User: A glutamate on one helix of the target, an HTH MarR-type domain-containing protein, is flanked by aromatic side chains from a 67-residue minibinder.

The target sequence is MLINENNDLSEHAETMPNKTDSDAGQPSASDTATAKPKRSLREPRRSLAIGLLRAREAVMSHFRPILAAHDVTEQQWRVIRVLYEGGKLDATELADKASILAPSLTRMIRLLEERGFITKHKDEADGRRVLLQITPAGEAIVTEVMPESLKVYADIDARFGVQRVEQLLDMLEELASLRLENGSVGEE

The starting binder is QTAFEKFLDAFAAAYNAGESIDALRKRIDDFEEQAKEDEGINEEYLEEFMQLLREVLDEIEEEEEAQ

The predicted pose of the binder on its target:
Amino acid sequence: MLINENNDLSEHAETMPNKTDSDAGQPSASDTATAKPKRSLREPRRSLAIGLLRAREAVMSHFRPILAAHDVTEQQWRVIRVLYEGGKLDATELADKASILAPSLTRMIRLLEERGFITKHKDEADGRRVLLQITPAGEAIVTEVMPESLKVYADIDARFGVQRVEQLLDMLEELASLRLENGSVGEE
Amino acid sequence: QTAFEKFLDAFAAAYNAGESIDALRKRIDDFEEQAKEDEGINEEYLEEFMQLLREVLDEIEEEEEAQ
């Protein structure tokens, strides 16, 4: 999982990339004839969405070697973790909880099943519904990775500051809970 | 610092300096092609990340066109 999954209960580090504020002042070619840039509310020009994506990668980079040591990719790890915590899920529930697009998830399910980390079962209540479940081999990956992941979190806490991490998490939860005007673009 | 982190730093700096959306898209395309041969980042993660960056640029462009 992404930045928020560093805590197993974290939110995704995603913002709505629906047009952000722009400011005037940078020498650049304008998309209009005025050559006027688009600086608006931030000085200097900075994008919240780009900043969040950079931070996401900075955190993920610490986990990547741990996952590679277990021959598991970041997306495969997200699927395994969601099933470990959630039990039996269908593909729609899994896609939502893991924040993976349906085509990518279909490929991940096939790969994980081939490696023996997950299995498919028919739902007894609805024979057309297929449920996915982690296997003991998949659970072993979680129990092997989890202690190493906790060390990464502890190191981030120590370097960034425990209180600062908590403040950041509070702000991210607040940001993720914002309700933009239904479908409105970028003036908020 | 990895090549991906260097790319993101340069990408953000280019955006902050007012580089055009089309130029920023080209940066994404160029890095994605180069990174397919670079170990250290999984291809699916890279594709997902680059898609998110493209979506961010699309939203920024839409806002600029509405002005």
């Amino acid at each position: 999982m992404l930045i928020n999954e560093n805590n197993d209960l974290s939110e995704h580090a995603e913002t709505m990339p629906n047009k952000t504020d722009s400011d005037a002042g940078q020498p650049s070619a304008s998309d209009t004839a005025t050559a006027k840039p688009k600086r608006s509310l931030r000085e200097p020009r900075r994008s919240l969405a780009i900043g969040l994506l950079r931070a996401r990668e900075a955190v993920m980079s610490h986990f990547r070697p741990i996952l590679a040591a277990h021959d598991v990719t970041e997306q495969q790890w997200r699927v395994i973790r969601v099933l470990y915590e959630g039990g039996k899920l269908d593909a729609t529930e899994l896609a939502d909880k893991a924040s993976i697009l349906a085509p990518s998830l279909t490929r991940m399910i096939r790969l994980l099943e081939e490696r023996g980390f997950i299995t498919k079962h028919k739902d007894e209540a609805d024979g057309r519904r297929v449920l996915l479940q982690i296997t003991p081999a998949g659970e072993a990956i979680v129990t092997e990775v989890m202690p190493e992941s906790l060390k990464v979190y502890a190191d981030i806490d120590a370097r960034f500051g425990v209180q600062r991490v908590e403040q950041l998490l509070d702000m991210l939860e607040e940001l993720a809970s914002l309700r933009l005007e239904n479908g409105s673009v970028g003036e908020e | 610092q990895t090549a991906f982190e260097k790319f993101l730093d340069a990408f953000a700096a280019a955006y902050n300096a007012g580089e055009s959306i089309d130029a920023l898209r080209k940066r994404i395309d160029d890095f994605e092609e180069q990174a397919k041969e670079d170990e250290g980042i999984n291809e699916e993660y890279l594709e997902e990340f680059m898609q998110l960056l493209r979506e961010v640029l699309d939203e920024i462009e839409e806002e600029e066109e509405a002005q």

How do they meet?

Reply: That glutamate is the target's Glu57. The binder's first and third helices lie against it and against the target's Ile50, Leu53 and Arg54. All structures and binding outcomes here are model outputs, not measurements. Mutated residues always belong to the binder and their contact partners to the target. Each variant is made from the baseline, the best design so far.

User: Take lysine in place of Glu5, glycine in place of Tyr45 and arginine in place of Glu55. Glu5, on the first helix, hydrogen-bonds to Ser61. On the third, Tyr45 hydrogen-bonds to Glu57 and rests against Met60 and Glu74, while Glu55 has no lasting partner. Is this deleterious to binding?

Reply: Yes, severely so in the prediction, which finds no reliable binding arrangement. Glycine may destabilize the helix, and added positive charge may suit this arginine-rich site poorly.

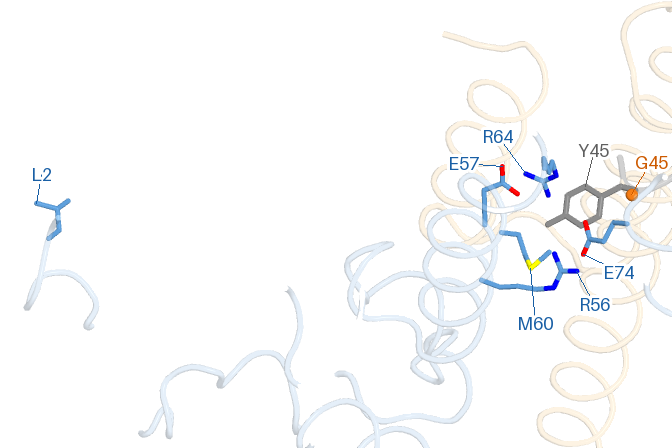
Glycine in place of Tyr45 near the target's Glu57, Met60 and Glu74, with the old side chain gray, the new residue orange and target residues blue. The close-ups each come from a single predicted structure, whose polar contacts are dashed; the text goes by what most predictions agree on, which may be fewer bonds.

User: Would you expect glutamine in place of both Glu44 and Glu61, with isoleucine in place of Glu59, to loosen the hold? Of these third-helix residues, only Glu44 engages the target, through a salt bridge to Arg107.

Reply: Yes, the predicted hold loosens. The binder shifts, Gln44 only grazes Arg107 and its neighbours, and the other two remain unengaged. Losing the salt bridge without gaining firm packing is a plausible cause.

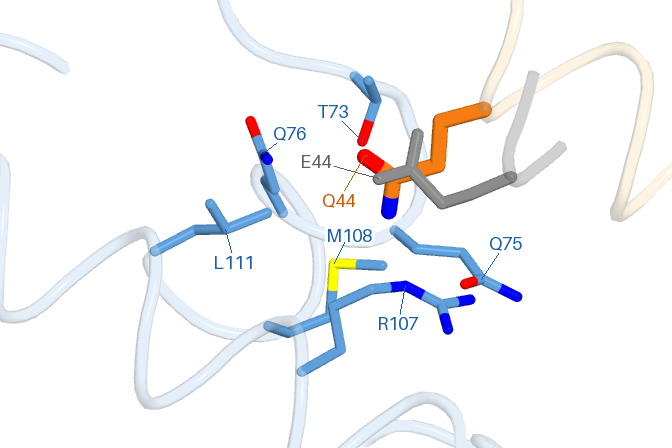
Glutamine in place of Glu44, with the target's Thr73, Gln76 and Arg107.

User: Where does glutamate in place of Tyr45, the partner of Glu57, land when paired with glutamine in place of the unengaged Glu55?

Reply: Above the baseline in predicted binding, so both mutations carry forward. The binder moves and Glu45 forms a salt bridge with Arg64. Gln55 has no steady partner, which points to the new charge pair as the likelier contributor.

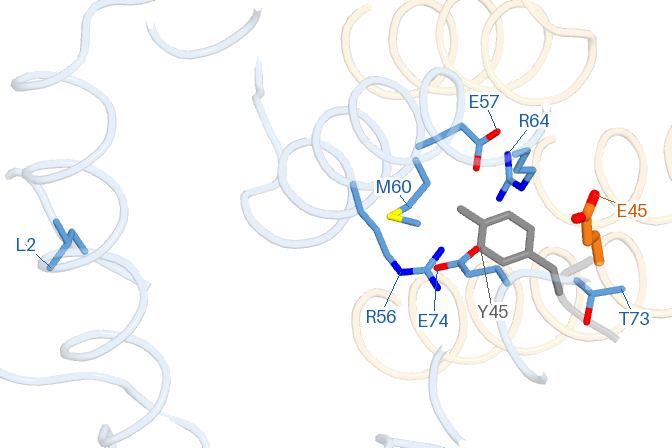
Glutamate in place of Tyr45, with the target's Glu57, Arg64 and Glu74.

User: Consider tryptophan in place of both Asp9 and Tyr15, and arginine in place of Glu47. Asp9 pairs with Arg54, Glu47 with Arg107, and Tyr15 lies along Ile50 and the loop from Arg45 to Ser47. Will this bind worse?

Reply: Yes, far worse by prediction, with no dependable placement on the target. Removing the salt bridges, facing Arg107 with another arginine and adding bulky rings could each contribute.

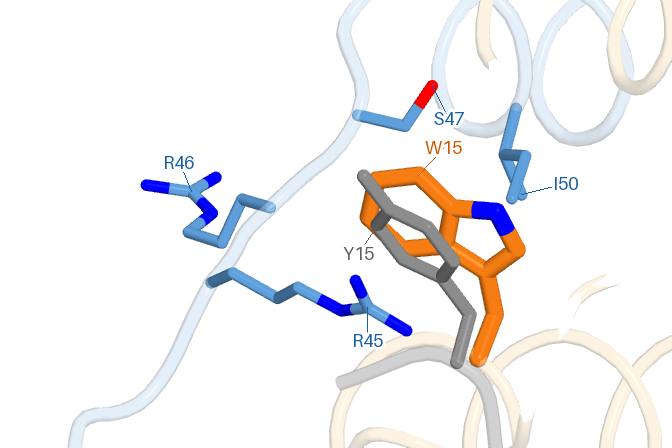
Tryptophan in place of Tyr15, overlaid on the earlier pose beside the target's Arg45, Arg46 and Ile50.

User: Next are tyrosine in place of Asn16, histidine in place of Glu44 and phenylalanine in place of Gln51. Asn16 brushes the Arg45 loop and Gln51 touches Leu101. Glu44 now hydrogen-bonds to Thr73 and Gln76, meets Met108 and pairs with Arg107. Are these deleterious?

Reply: Yes, strongly, according to the prediction. Tyr16 lies against Arg45 and Arg46, and Phe51 keeps Leu101. His44 hydrogen-bonds to Arg107 and touches Leu111, but gives up the salt bridge and the bonds to Thr73 and Gln76, perhaps because a ring fits poorly there.

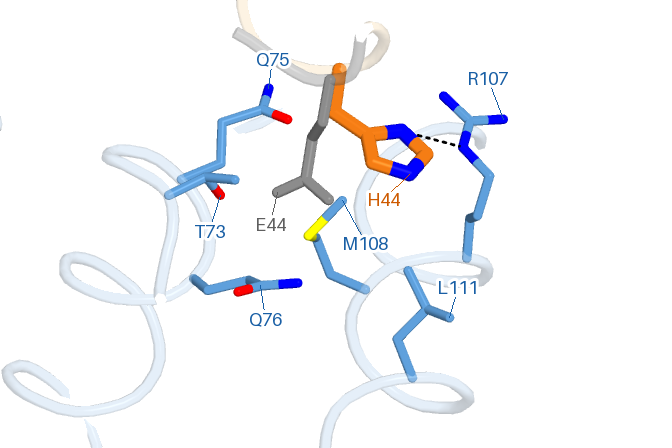
Histidine in place of Glu44, with the target's Thr73, Arg107 and Leu111.

User: Would histidine in place of Tyr15, asparagine in place of Glu48 and isoleucine in place of the unengaged Glu59 loosen the hold? Tyr15 touches the Arg45 loop and Ile50. Glu48 pairs with Arg56 and Arg78 and hydrogen-bonds to Gln75, close to Glu74.

Reply: No, the modelled hold tightens, and all three join the baseline. His15 keeps only Ile50, Asn48 keeps Gln75, and Ile59 reaches Ala49. As the binder shifts, its Glu45 gains a hydrogen bond to the backbone of Glu74. Less repulsion at position 48 and extra hydrophobic contact may outweigh the lost salt bridges, though no mutation is isolated.

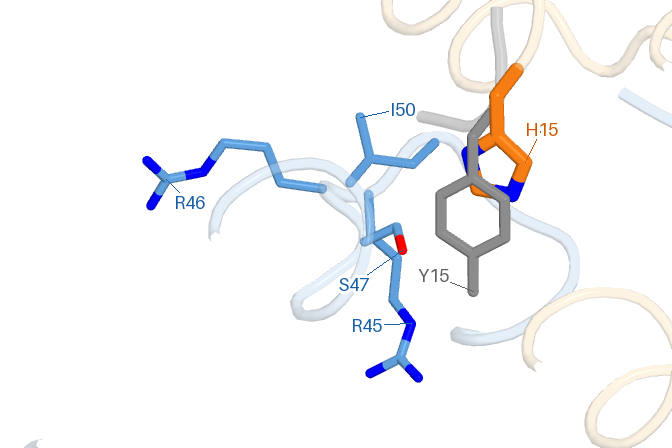
Histidine in place of Tyr15, with the target's Arg45, Ser47 and Ile50.

User: His15 rests on Ile50, and Glu47 pairs with Arg107. Where does asparagine in place of His15, with lysine in place of Glu47, land?

Reply: Far below the baseline in the prediction. Asn15 trades Ile50 for hydrogen bonds with Arg45, and Lys47 finds no partner. Both variants with a positive residue at 47 fare badly, suggesting that Arg107 favors an acid opposite it.

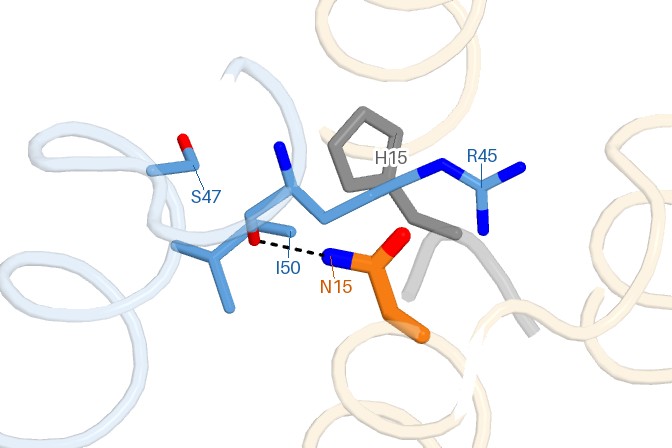
Asparagine in place of His15, with the target's Arg45, Ser47 and Ile50.

User: Does binding worsen with tryptophan in place of Glu5, glutamine in place of Asn48 and alanine in place of Gln67? Glu5 now lies against Glu57 and Ala58, Asn48 bonds to Gln75, and the terminal Gln67 skims Leu41.

Reply: Yes, predicted binding is much worse. Trp5 keeps only Glu57, Gln48 touches Gln75 without the hydrogen bond, and Ala67 is unengaged. The binder's Glu45 also loses its bond to Glu74. The larger side chains may push the binder out of register.

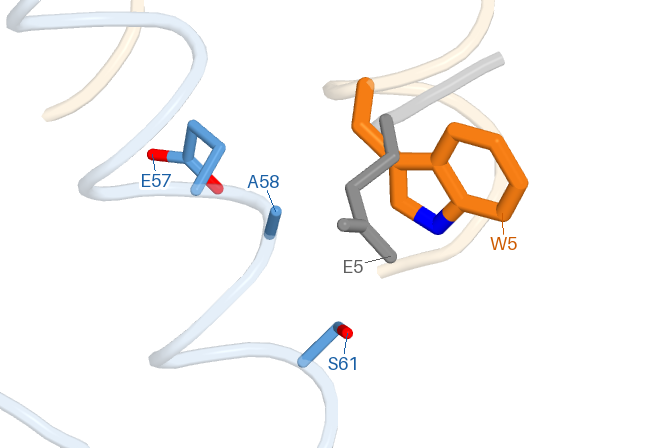
Tryptophan in place of Glu5, with the target's Glu57, Ala58 and Ser61.

User: Is glutamine in place of Glu5, the neighbour of Glu57 and Ala58, deleterious together with tyrosine in place of the binder's unengaged Arg54?

Reply: No, it is predicted to be neutral. Gln5 makes only faint contact and Tyr54 nothing lasting, so the charge at position 5 seems dispensable.

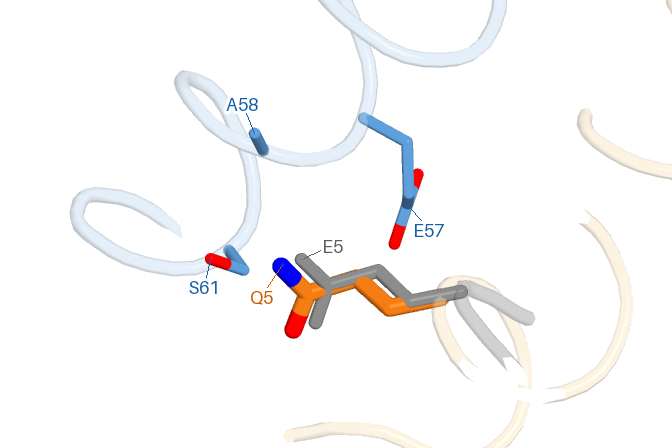
Glutamine in place of Glu5, with the target's Glu57, Ala58 and Ser61.

User: Would you expect a looser hold from methionine in place of Glu44, the partner of Thr73, Gln76 and Arg107, plus valine in place of the binder's Leu53, which touches the target's Leu53?

Reply: No, the computed hold is essentially unchanged. Val53 keeps its contact, and Met44 settles against Arg107, Met108 and Leu111. Packing by a flexible, nonpolar chain apparently makes up for the lost polar bonds.

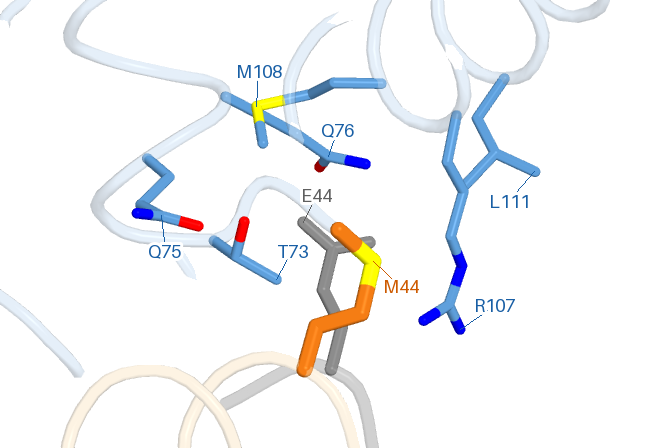
Methionine in place of Glu44, with the target's Arg107, Met108 and Leu111.

User: Where does glutamine in place of Glu5, beside Glu57, land with leucine in place of Ile60, which rests on Ile50?

Reply: On par, by prediction. Gln5 again only brushes the target, and Leu60 preserves the Ile50 contact, as suits a similarly sized hydrophobic residue.

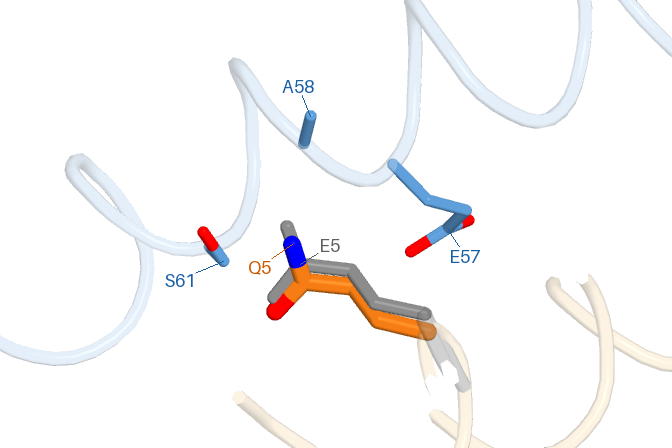
Glutamine in place of Glu5 beside the target's Glu57 and Ala58.

User: What about proline in place of Glu43, leucine in place of Ile60 and alanine in place of Glu65? Only Ile60 has a steady partner, Ile50. Is binding worse?

Reply: No, it is modelled as about equal. Leu60 keeps Ile50 and the others stay unengaged. The binder shifts and its Glu44 loses the Arg107 salt bridge, yet the outcome holds. Proline is probably tolerated because it sits at the helix's start.

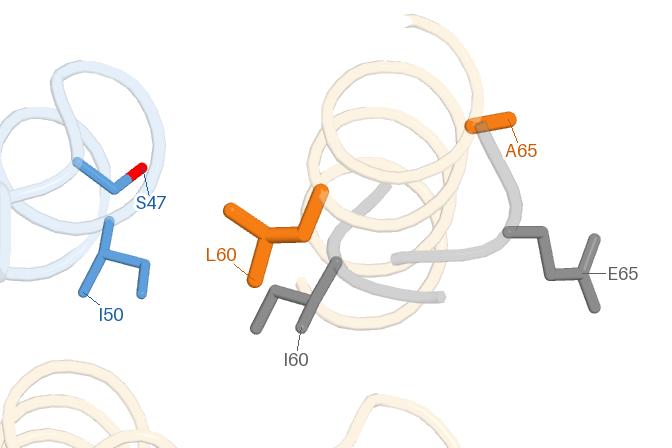
Leucine in place of Ile60 and alanine in place of Glu65, with the target's Ser47 and Ile50.

User: Is it deleterious to combine methionine in place of Glu44, by Arg107, with leucine in place of Ile60, by Ile50?

Reply: No, the prediction is neutral. Leu60 stays on Ile50, while Met44 lies among Thr73, Gln76, Met108 and Leu111, again suggesting that packing can replace charge here.

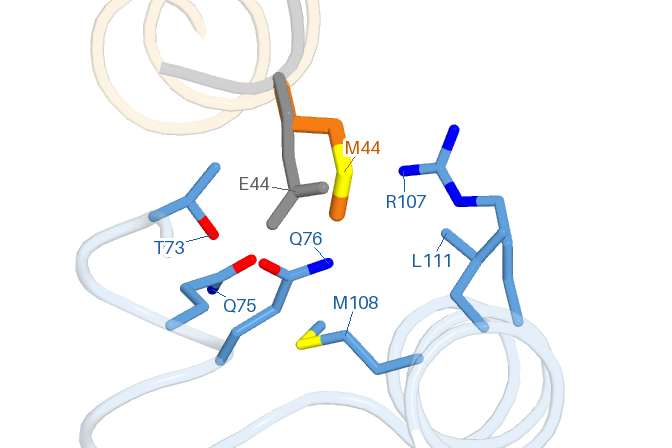
Methionine in place of Glu44 among the target's Thr73, Gln76, Met108 and Leu111.

User: Take leucine in place of Phe11, isoleucine in place of Glu44 and phenylalanine in place of Ile59. The old residues contact Ile50, the Arg107 patch and Ala49, respectively. Does the hold loosen?

Reply: Yes, it is expected to loosen greatly. Leu11 loses Ile50, Ile44 touches only Thr73 and Met108, and Phe59 stays on Ala49. The binder's Phe49 and Leu52 also lose contacts. Leucine may be too short at 11, and branched isoleucine may lack methionine's reach.

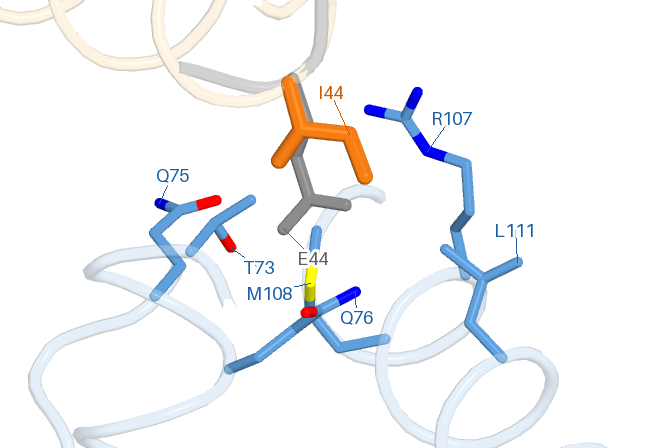
Isoleucine in place of Glu44 near the target's Thr73 and Met108, with the old binder overlaid on the new pose.

User: Where does glutamine in place of Glu5, beside Glu57, land with aspartate in place of Asn48, the partner of Gln75?

Reply: Below the baseline in predicted binding. Gln5 makes little contact and Asp48 keeps the Gln75 bond, but the binder's Glu45 leaves Thr73 and Glu74. Since Gln5 is tolerated elsewhere, the likely cause is negative charge returning near the target's Glu74.

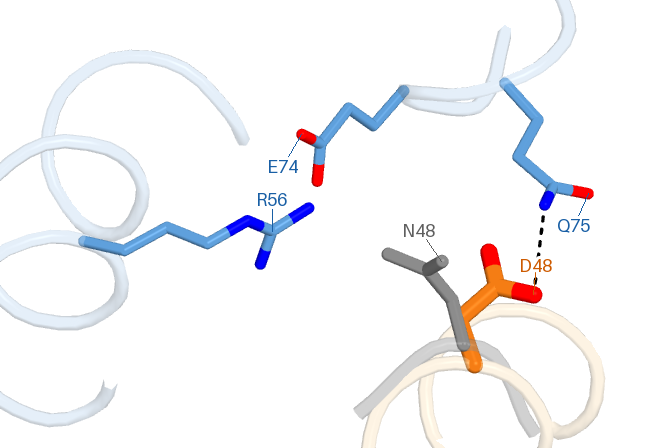
Aspartate in place of Asn48, with the target's Arg56, Glu74 and Gln75.

User: Will lysine in place of Glu44 and valine in place of Glu45 bind worse? These glutamates pair with Arg107 and Arg64, respectively.

Reply: Yes, far worse in the prediction, which yields no convincing complex. Lysine probably repels Arg107, and valine cannot form a salt bridge with Arg64.

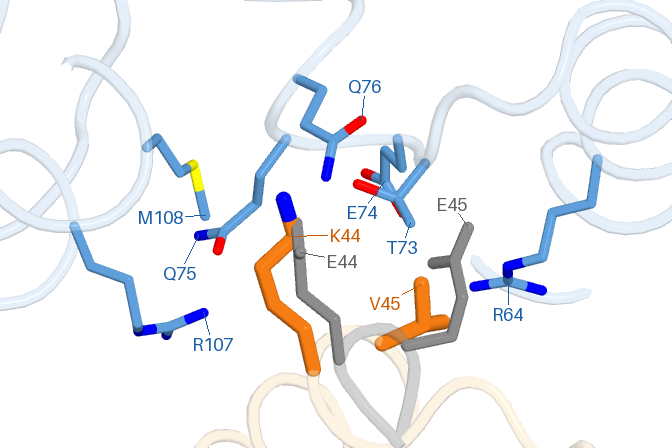
Lysine in place of Glu44 and valine in place of Glu45, overlaid on the earlier pose near the target's Arg64 and Arg107.

User: Is methionine in place of the unengaged Gln1 deleterious, along with glutamate in place of Asn16, which skims the Arg45 loop?

Reply: No, predicted binding stays about level. Met1 remains free and Glu16 only grazes Pro44 and Arg46, seemingly too peripheral to matter.

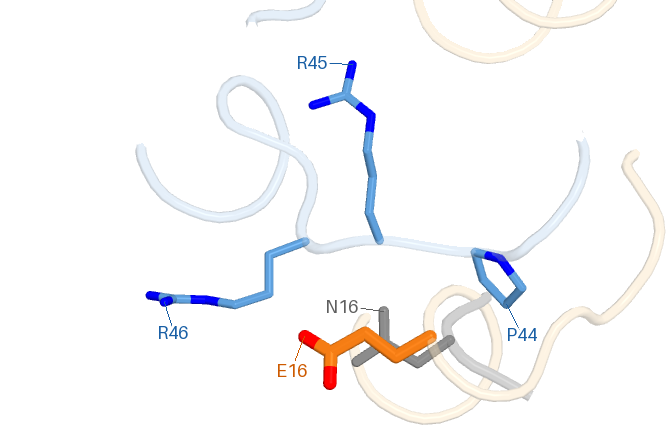
Glutamate in place of Asn16, with the target's Pro44, Arg45 and Arg46.

User: Which design is best overall?

Reply: The baseline carrying His15, Glu45, Asn48, Gln55 and Ile59, which is predicted to bind far better than the start, with a confidently modelled interface.

Its sequence is QTAFEKFLDAFAAAHNAGESIDALRKRIDDFEEQAKEDEGINEEELENFMQLLRQVLDIIEEEEEAQ

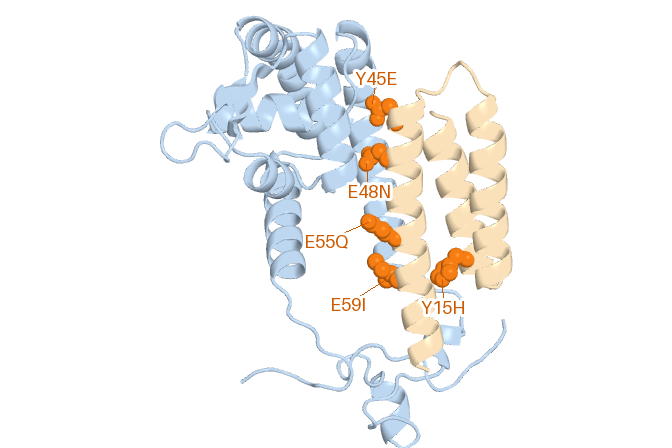
The final complex, with the target pale blue, the binder pale orange and side chains that differ from the start as orange spheres.

User: What does this target want from a binder?

Reply: The predictions favor a hydrophobic centre bordered by acids, though mutations come in groups, so individual preferences are inferred. The binder's Phe4, Leu8, Phe11, His15, Phe49, Leu52, Leu53, Val56, Ile59 and Ile60 cover the target's helix from Ala49 to Glu57. Valine serves at 53 and leucine at 60. The binder's Asp9, Glu45 and Glu47 meet the target's Arg54, Arg64 and Arg107, respectively.

At binder position 44 the predictions favor glutamate or methionine, at 48 a short neutral amide, and at 5 glutamate or glutamine. They disfavor positive charge at 5, 44 and 47, tryptophan at 5, 9 and 15, glycine or valine at 45, an acid at 48, and mutations at 11 or 15 that give up the target's Ile50.